# Side-chain swaps in a nanobody against a PadR family regulator

The target is a DNA-binding PadR family transcriptional regulator from Micromonosporaceae, or possibly one domain of it.

Target sequence: MSGPKLRVTPDVARLLQEFLQEPTQPRYGYDLMASTGFPSGKIYPMFAKLVAAEWLVKERENIDPAAEGRPVRHFYRINPDMIAVVRQELAALSQYIAPRPATALRPGFGHA

Starting nanobody sequence: EVQLVESGGGLVQAGGSLRLSCVASGIIFSDGIMAWYRQPPGNERDWVATIIGDGEDYADSVKGRFTVSRDNAKNTLYLQMNSLEPEDTATYYCWDDDNVIWGQGTLVTVSS

Modelled complex:
């Protein structure tokens, strides 16, 4: 299997579950902050590690922010070549961890 | 190639203030995600603050005392640190999400 080995912690697993719900759909960073409850300082390094492991692909919108009247967004999608690896790792982890609610439990992300 | 260089660190009495700068050489996105982290002596790197587009996010330990900002015309990220405490002693690092790069760090020592 391609891609570097990485440790799947419960927090990384929670984030990966968001991607696996609709694996072909791009996901935006602060939408994922809201759904997971993770602060920016936690979630963005996790994105960087997952991109380095080639589990995620990172993309930036190709728009002109002045013409669109809004900032360019950053988004991620699961690497389709790695879906089987990701599912296998999550299945292994779920044997030792009770299921948790999908909703974020922490109010007060740094933006919203 | 993008490089980040932090400056502004030094020795300061508890209760004092410092302003850190992180100058980017090369192209960074004006609406991109940048952050400050710190590594206390003998400890792991901790998140401090993130700037995301027009928004900001802070670690609980620095809320109300630290302010992150940027000047896109100067390619510079700032961290204004007020009411410094000995626990703020650390090497402070700048991080850019889009290029996935760290600066070299600048040492802040807060004496009691």
């Amino acid at each position: 299997m391609s891609g570097p080995k990485l440790r799947v912690t419960p927090d990384v697993a929670r984030l990966l579950q968001e991607f696996l719900q609709e694996p072909t759909q791009p996901r935006y960073g602060y939408d994922l902050m809201a759904s997971t409850g993770f602060p920016s300082g936690k979630i963005y390094p996790m994105f960087a590690k997952l991109v380095a492991a080639e589990w995620l692909v990172k993309e930036r919108e190709n728009i002109d922010p002045a013409a669109e009247g809004r900032p360019v967004r950053h988004f991620y999608r699961i690497n389709p070549d790695m879906i089987a690896v990701v599912r296998q790792e999550l299945a292994a982890l779920s044997q030792y961890i009770a299921p948790r609610p999908a909703t974020a439990l922490r109010p007060g992300f740094g933006h919203a | 190639e993008v490089q980040l260089v932090e400056s502004g660190g030094g020795l300061v009495q508890a209760g004092g203030s410092l302003r850190l700068s992180c100058v980017a050489s090369g192209i960074i996105f004006s609406d991109g995600i940048m952050a400050w982290y710190r590594q206390p002596p003998g400890n792991e790197r901790d998140w401090v603050a993130t700037i995301i587009g027009d928004g900001e996010d802070y670690a609980d330990s620095v809320k109300g005392r630290f302010t992150v900002s940027r000047d896109n015309a100067k390619n510079t990220l700032y961290l204004q640190m007020n009411s410094l405490e000995p626990e703020d002693t650390a090497t402070y690092y700048c991080w850019d999400d889009d290029n996935v790069i760290w600066g070299q760090g600048t040492l802040v020592t807060v004496s009691s």

All structures and binding effects described here are computed predictions, and none has been measured.

Candidate 1. What is modeled here is I33Y, and it appears to impair binding to the target. The binder's Ile33 (numbered sequentially along the chain, not by an antibody scheme) lies in CDR1 and rests against Tyr44 on a target helix. With tyrosine in its place, the complex cannot be modeled with confidence. The larger ring may not fit where the compact isoleucine does. The starting design remains the running best.

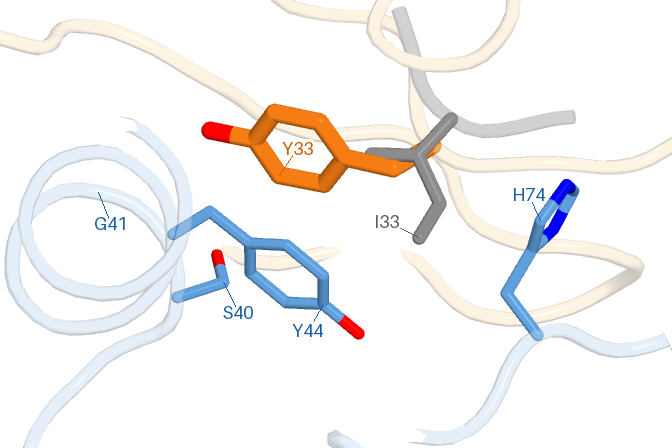
I33Y near target Ser40, Gly41, Tyr44 and His74, with the old side chain in gray, the new one in orange and target residues in blue. These views use one predicted model apiece and draw its polar contacts as dashes; the text goes by what most predictions agree on, which may be fewer bonds.

Candidate 2. The D57S change seems to hurt predicted binding. Asp57, in the binder's CDR2, lies against target Ser40 and hydrogen bonds to both its side chain and its backbone. The serine variant has no dependable placement on the target. Serine is shorter and uncharged, so it probably cannot reproduce the carboxylate's grip. Asp57 stays.

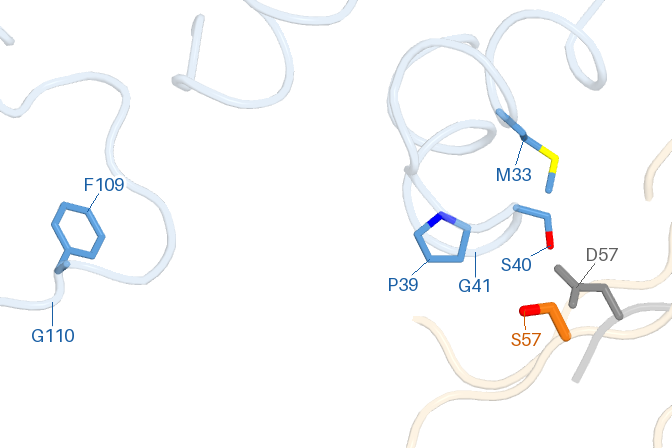
D57S with target Met33, Pro39, Ser40 and Gly41 among the residues drawn.

Candidate 3. G55H on the binder: predicted binding is up against the running best. Gly55, in CDR2, has no side chain and makes no lasting contact with the target. Histidine reaches Tyr30 on a target helix and lies against it. Flat rings make good partners for tyrosine, and the added contact plausibly explains the gain. This candidate becomes the running best.

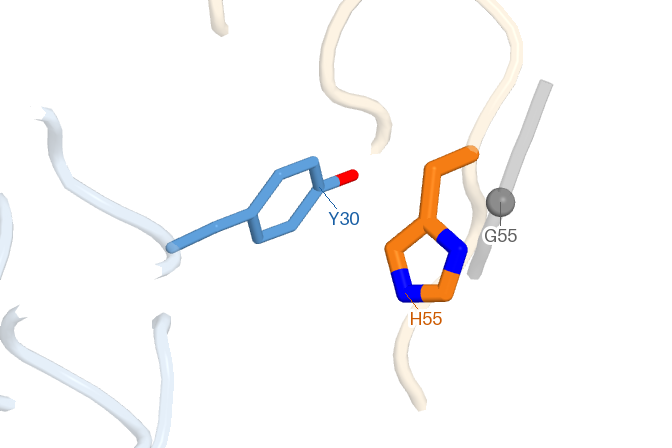
G55H beside target Tyr30.

Candidate 4. The modeled pair is F29L/I52V, and it appears to weaken binding. In the running best, CDR1's Phe29 leans on target Arg60, while CDR2's Ile52 touches both Tyr30 and Tyr44 of the target. Both swaps shrink a hydrophobic side chain, and the resulting complex is too uncertain to read contacts from. This candidate alone cannot tell us which swap is responsible, and neither is kept.

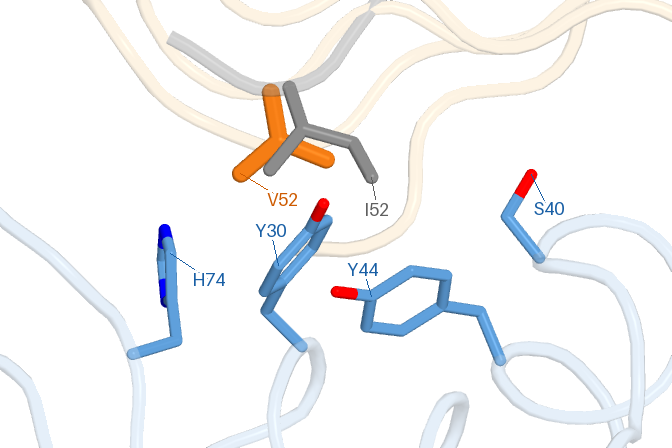
The I52V swap of this pair, with target Tyr30, Ser40, Tyr44 and His74.

Candidate 5. Taken alone, I52V seems to hurt predicted binding badly. Valine is just one methylene group smaller than isoleucine, yet again no reliable complex emerges. The likely lesson is that the binder needs the full length of Ile52 to reach both target Tyr30 and Tyr44. A chemically conservative swap can be costly in a close fit. Ile52 is retained.

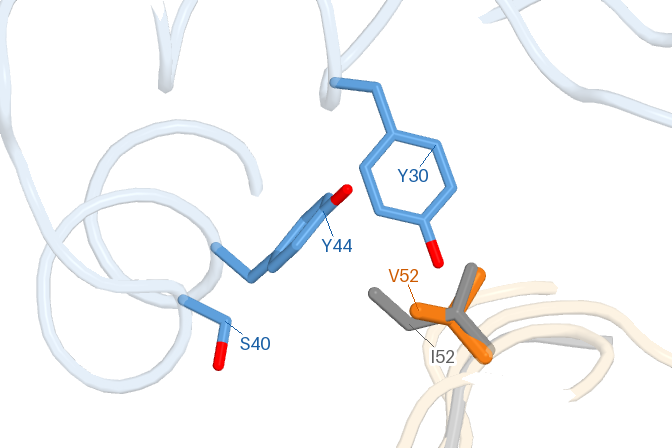
I52V with target Tyr30, Ser40 and Tyr44.

Candidate 6. D31S/D54I on the binder: computed binding rises above the running best. In CDR1, Asp31 forms a salt bridge with target Arg60 and touches the target loop residues Pro71 and Val72. Ser31 keeps those loop contacts and trades the salt bridge for a hydrogen bond. In CDR2, residue 54 meets target Pro71 both before and after, but isoleucine offers a nonpolar surface that should suit proline better than a carboxylate does. The binder's Asp57 also gains contact with target Met33. We cannot divide the credit between the swaps, and both are carried forward.

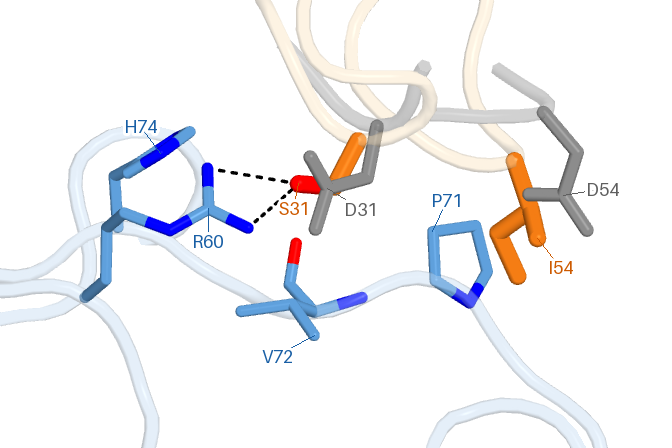
D31S/D54I with target Arg60, Pro71, Val72 and His74.

Candidate 7. Next to be modeled is F29L by itself, and it appears to leave binding about the same. The binder's Phe29 rests on target Arg60, whereas leucine makes no persistent target contact. The ring therefore seems to contribute little in this design, which fits the idea that I52V caused the loss in candidate 4. With nothing gained, the running best keeps Phe29.

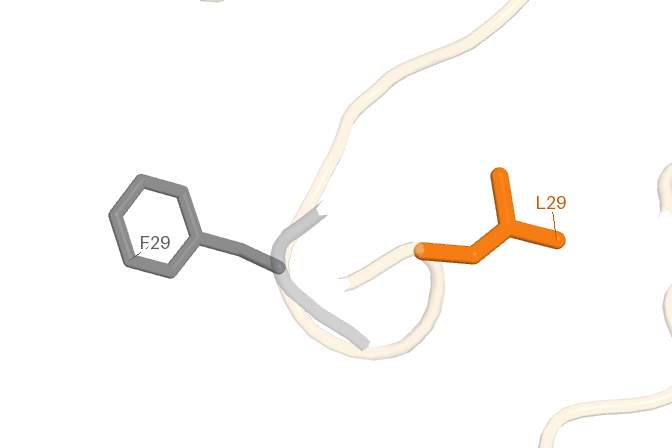
F29L, with the old binder laid onto the new pose and no target residue close enough to draw.

Candidate 8. The H55G change seems to lower predicted binding. Returning to glycine removes the contact with target Tyr30, and the effects spread. The binder's Ile52 loses target Tyr44, its Asp57 loses Met33, and its Asp98 loses a salt bridge with Lys58. A backbone hydrogen bond gained between binder Asp97 and target Lys58 does not compensate. Histidine may help seat the wider interface as well as making its own contact, and it stays.

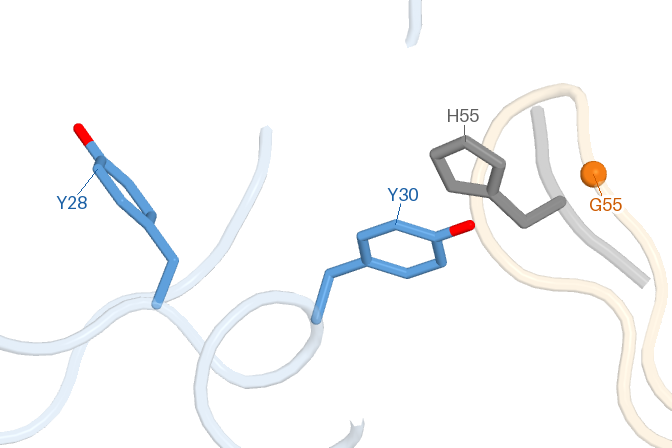
H55G with target Tyr28 and Tyr30.

Candidate 9. D97Q on the binder: modeled binding is up relative to the running best. Asp97, in CDR3, forms a salt bridge with Lys58 on a target strand. Glutamine hydrogen bonds to that lysine, to target Tyr76 and to the backbone of target Tyr44, and it also nestles against Tyr44. Its longer side chain ends in an amide that can both donate and accept hydrogen bonds, which probably lets it link helix and strands. That seems to outweigh losing the salt bridge and a contact between binder Val100 and target Ala48. Gln97 joins the running best.

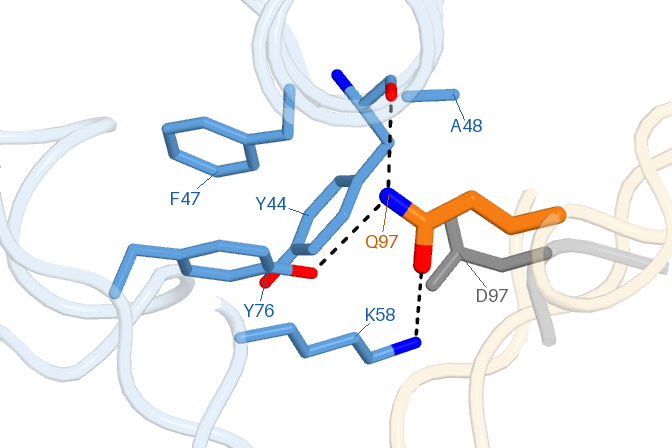
D97Q with target Tyr44, Phe47, Ala48, Lys58 and Tyr76.

Candidate 10. What is modeled in this case is H55M, and it appears to impair binding severely. Methionine still lies against target Tyr30, as the binder's histidine does, so the contacts do not explain the drop. Perhaps a flat, partly polar ring suits this spot in a way that a flexible chain cannot. His55 is kept.

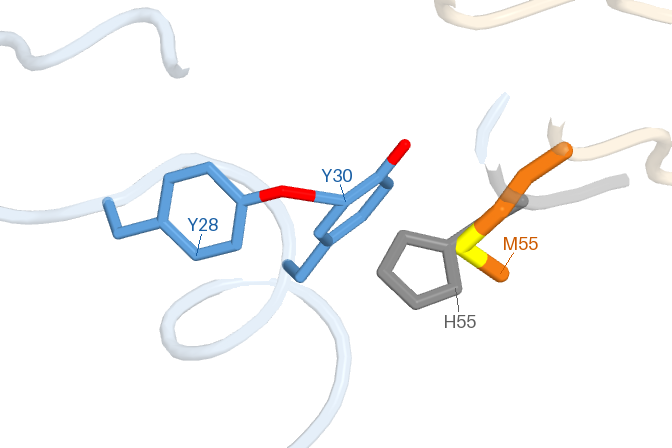
H55M with target Tyr28 and Tyr30.

Candidate 11. The G53R/Q97K change seems to do serious harm to predicted binding. Gly53, in the binder's CDR2, only grazes target Pro71, while Gln97 hydrogen bonds to target Tyr44, Lys58 and Tyr76. The double variant cannot be positioned with confidence. Arginine may crowd the CDR2 loop, and lysine would bring a positive charge close to target Lys58 while being unable to accept hydrogen bonds. Either could be responsible, and both are dropped.

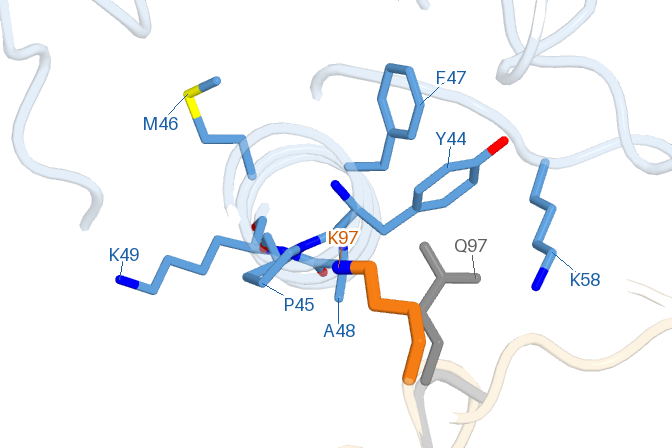
Q97K, with the variant laid onto the earlier design's pose and target Tyr44, Phe47, Ala48 and Lys58 among the residues drawn.

Candidate 12. I33F/Q97Y on the binder: predicted binding falls far below the running best. Binder residues Ile33 and Gln97 both touch target Tyr44, and this pair replaces each with an aromatic ring. No trustworthy arrangement of the complex results. Crowding around Tyr44 and the loss of glutamine's amide are both plausible causes, though we cannot separate them here. The running best is unchanged.

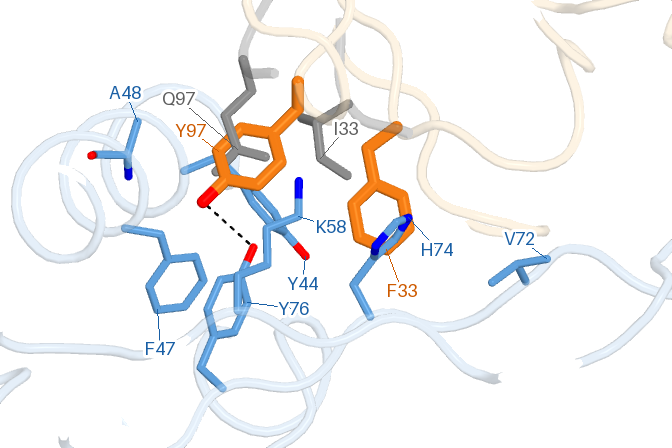
I33F/Q97Y with target Tyr44, Phe47, Ala48, Lys58, Val72, His74 and Tyr76.

Candidate 13. The swap modeled now is I33P, and it appears to weaken binding greatly. The binder's Ile33 supplies a contact with target Tyr44, and the proline variant has no convincing bound structure. Proline is nonpolar too, but it has less reach, restricts the backbone and lacks an amide hydrogen. Since larger rings also fare poorly here, the position seems to need a particular shape. Ile33 remains.

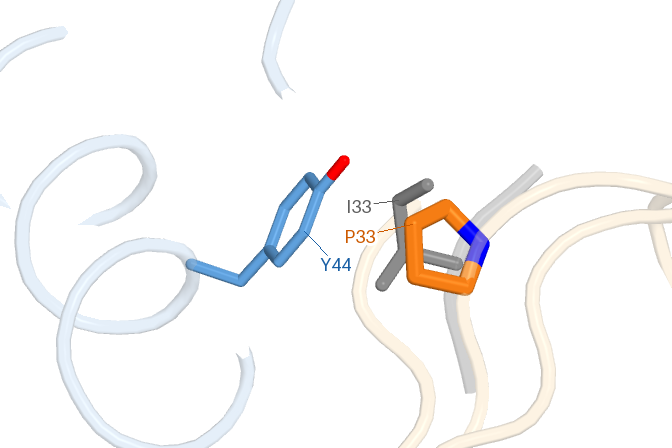
I33P beside target Tyr44.

Candidate 14. The I33E/Q97G change seems to hurt predicted binding a great deal. The binder's Glu33 keeps the contact with target Tyr44 and adds a salt bridge to Lys58 and a hydrogen bond to Tyr76. Gly97 replaces all of glutamine's interactions with a backbone hydrogen bond to target Lys58. Elsewhere, binder Val100 regains target Ala48, while binder Ile54 loses target Pro71. New polar contacts do not guarantee a better design: the cost may come from partly burying a charge, from removing glutamine, or from both. Neither swap is adopted.

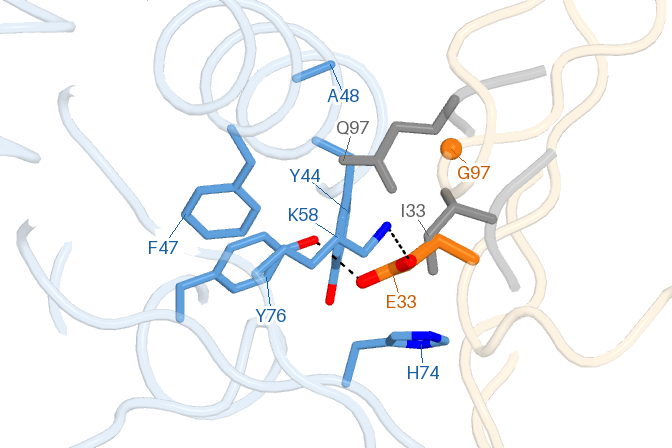
I33E/Q97G with target Tyr44, Phe47, Ala48, Lys58, His74 and Tyr76.

Candidate 15. T50Y on the binder: computed binding is sharply down from the running best. Thr50, in CDR2, sits against target Ser40 and hydrogen bonds to it. With tyrosine, the binder's position on the target becomes uncertain. Both side chains carry a hydroxyl, but tyrosine holds it much farther out on a bulky ring, for which there is probably no room. Thr50 stays.

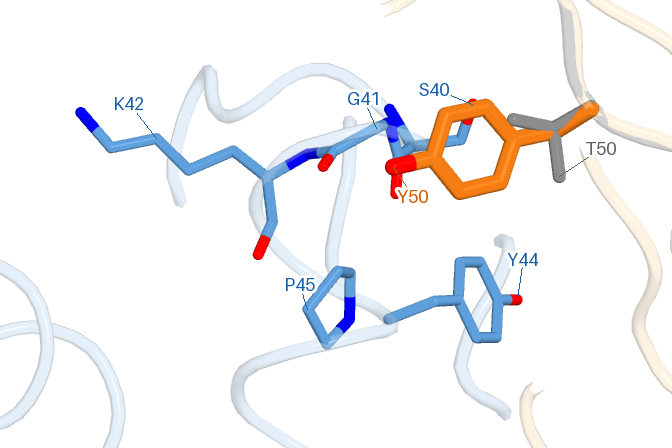
T50Y, with the variant laid onto the earlier design's pose and target Ser40, Gly41, Lys42, Tyr44 and Pro45 drawn.

Candidate 16. Here Q97Y is modeled alone, and it appears to impair binding. Tyrosine still rests against target Tyr44, but the hydrogen bonds to that residue's backbone and to target Lys58 and Tyr76 are gone. The binder's Ile54 also loses target Pro71. Packing alone seems a poor substitute for the amide's network. The drop is smaller than in candidate 12, suggesting that I33F adds harm of its own there. Gln97 is retained.

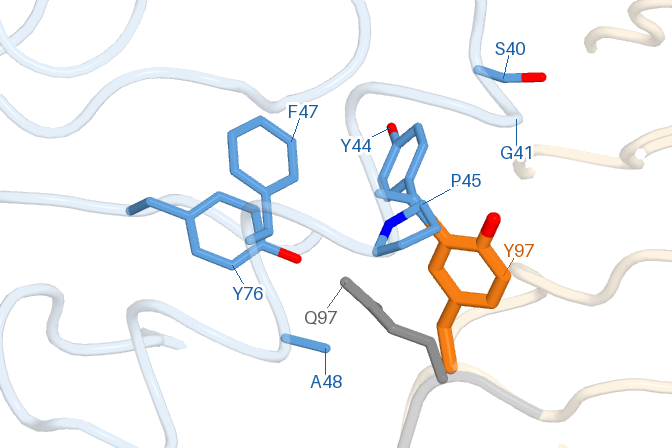
Q97Y with target Tyr44, Phe47, Ala48 and Tyr76 among the residues drawn.

The best design overall is candidate 9, which carries D31S/D54I/G55H/D97Q. It is predicted to bind far better than the starting design, and its interface is modeled with confidence.

Final sequence: EVQLVESGGGLVQAGGSLRLSCVASGIIFSSGIMAWYRQPPGNERDWVATIIGIHEDYADSVKGRFTVSRDNAKNTLYLQMNSLEPEDTATYYCWDQDNVIWGQGTLVTVSS

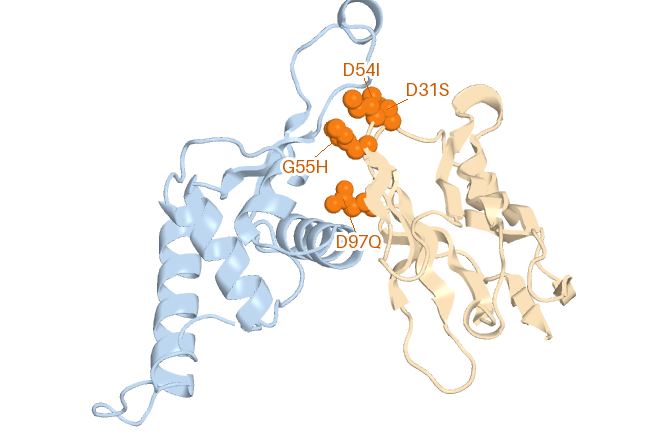
The whole final complex, with the target in pale blue, the binder in pale orange and the side chains that differ from the start as orange spheres.

What does this target want from a binder? The predictions favor a close fit around its Tyr44 and Tyr30. On the binder, that means isoleucine at 33 against Tyr44, isoleucine at 52 touching both tyrosines, and histidine at 55 against Tyr30. They also favor glutamine at 97, hydrogen bonding to the target's Tyr44 backbone, Lys58 and Tyr76. Target Ser40 is best served by the compact polar pair Thr50 and Asp57. Beside target Pro71, uncharged Ser31 and Ile54 are favored together, while the binder's Phe29 seems to matter little.

The remaining contacts come from binder residues that are never varied, so their preferences are untested. Framework Tyr37 hydrogen bonds to the backbone of target Gly41, and framework Trp47 covers Pro39 and Gly41. In CDR3, Trp95 lies against target Tyr44 and Pro45, and Asp98 pairs with target Lys58.

The predictions argue against aromatic rings at binder positions 33, 50 and 97, proline at 33, shorter side chains at 52 and 57, and glycine or methionine at 55. The pairs G53R/Q97K and I33E/Q97G are also disfavored, although their individual swaps are not resolved.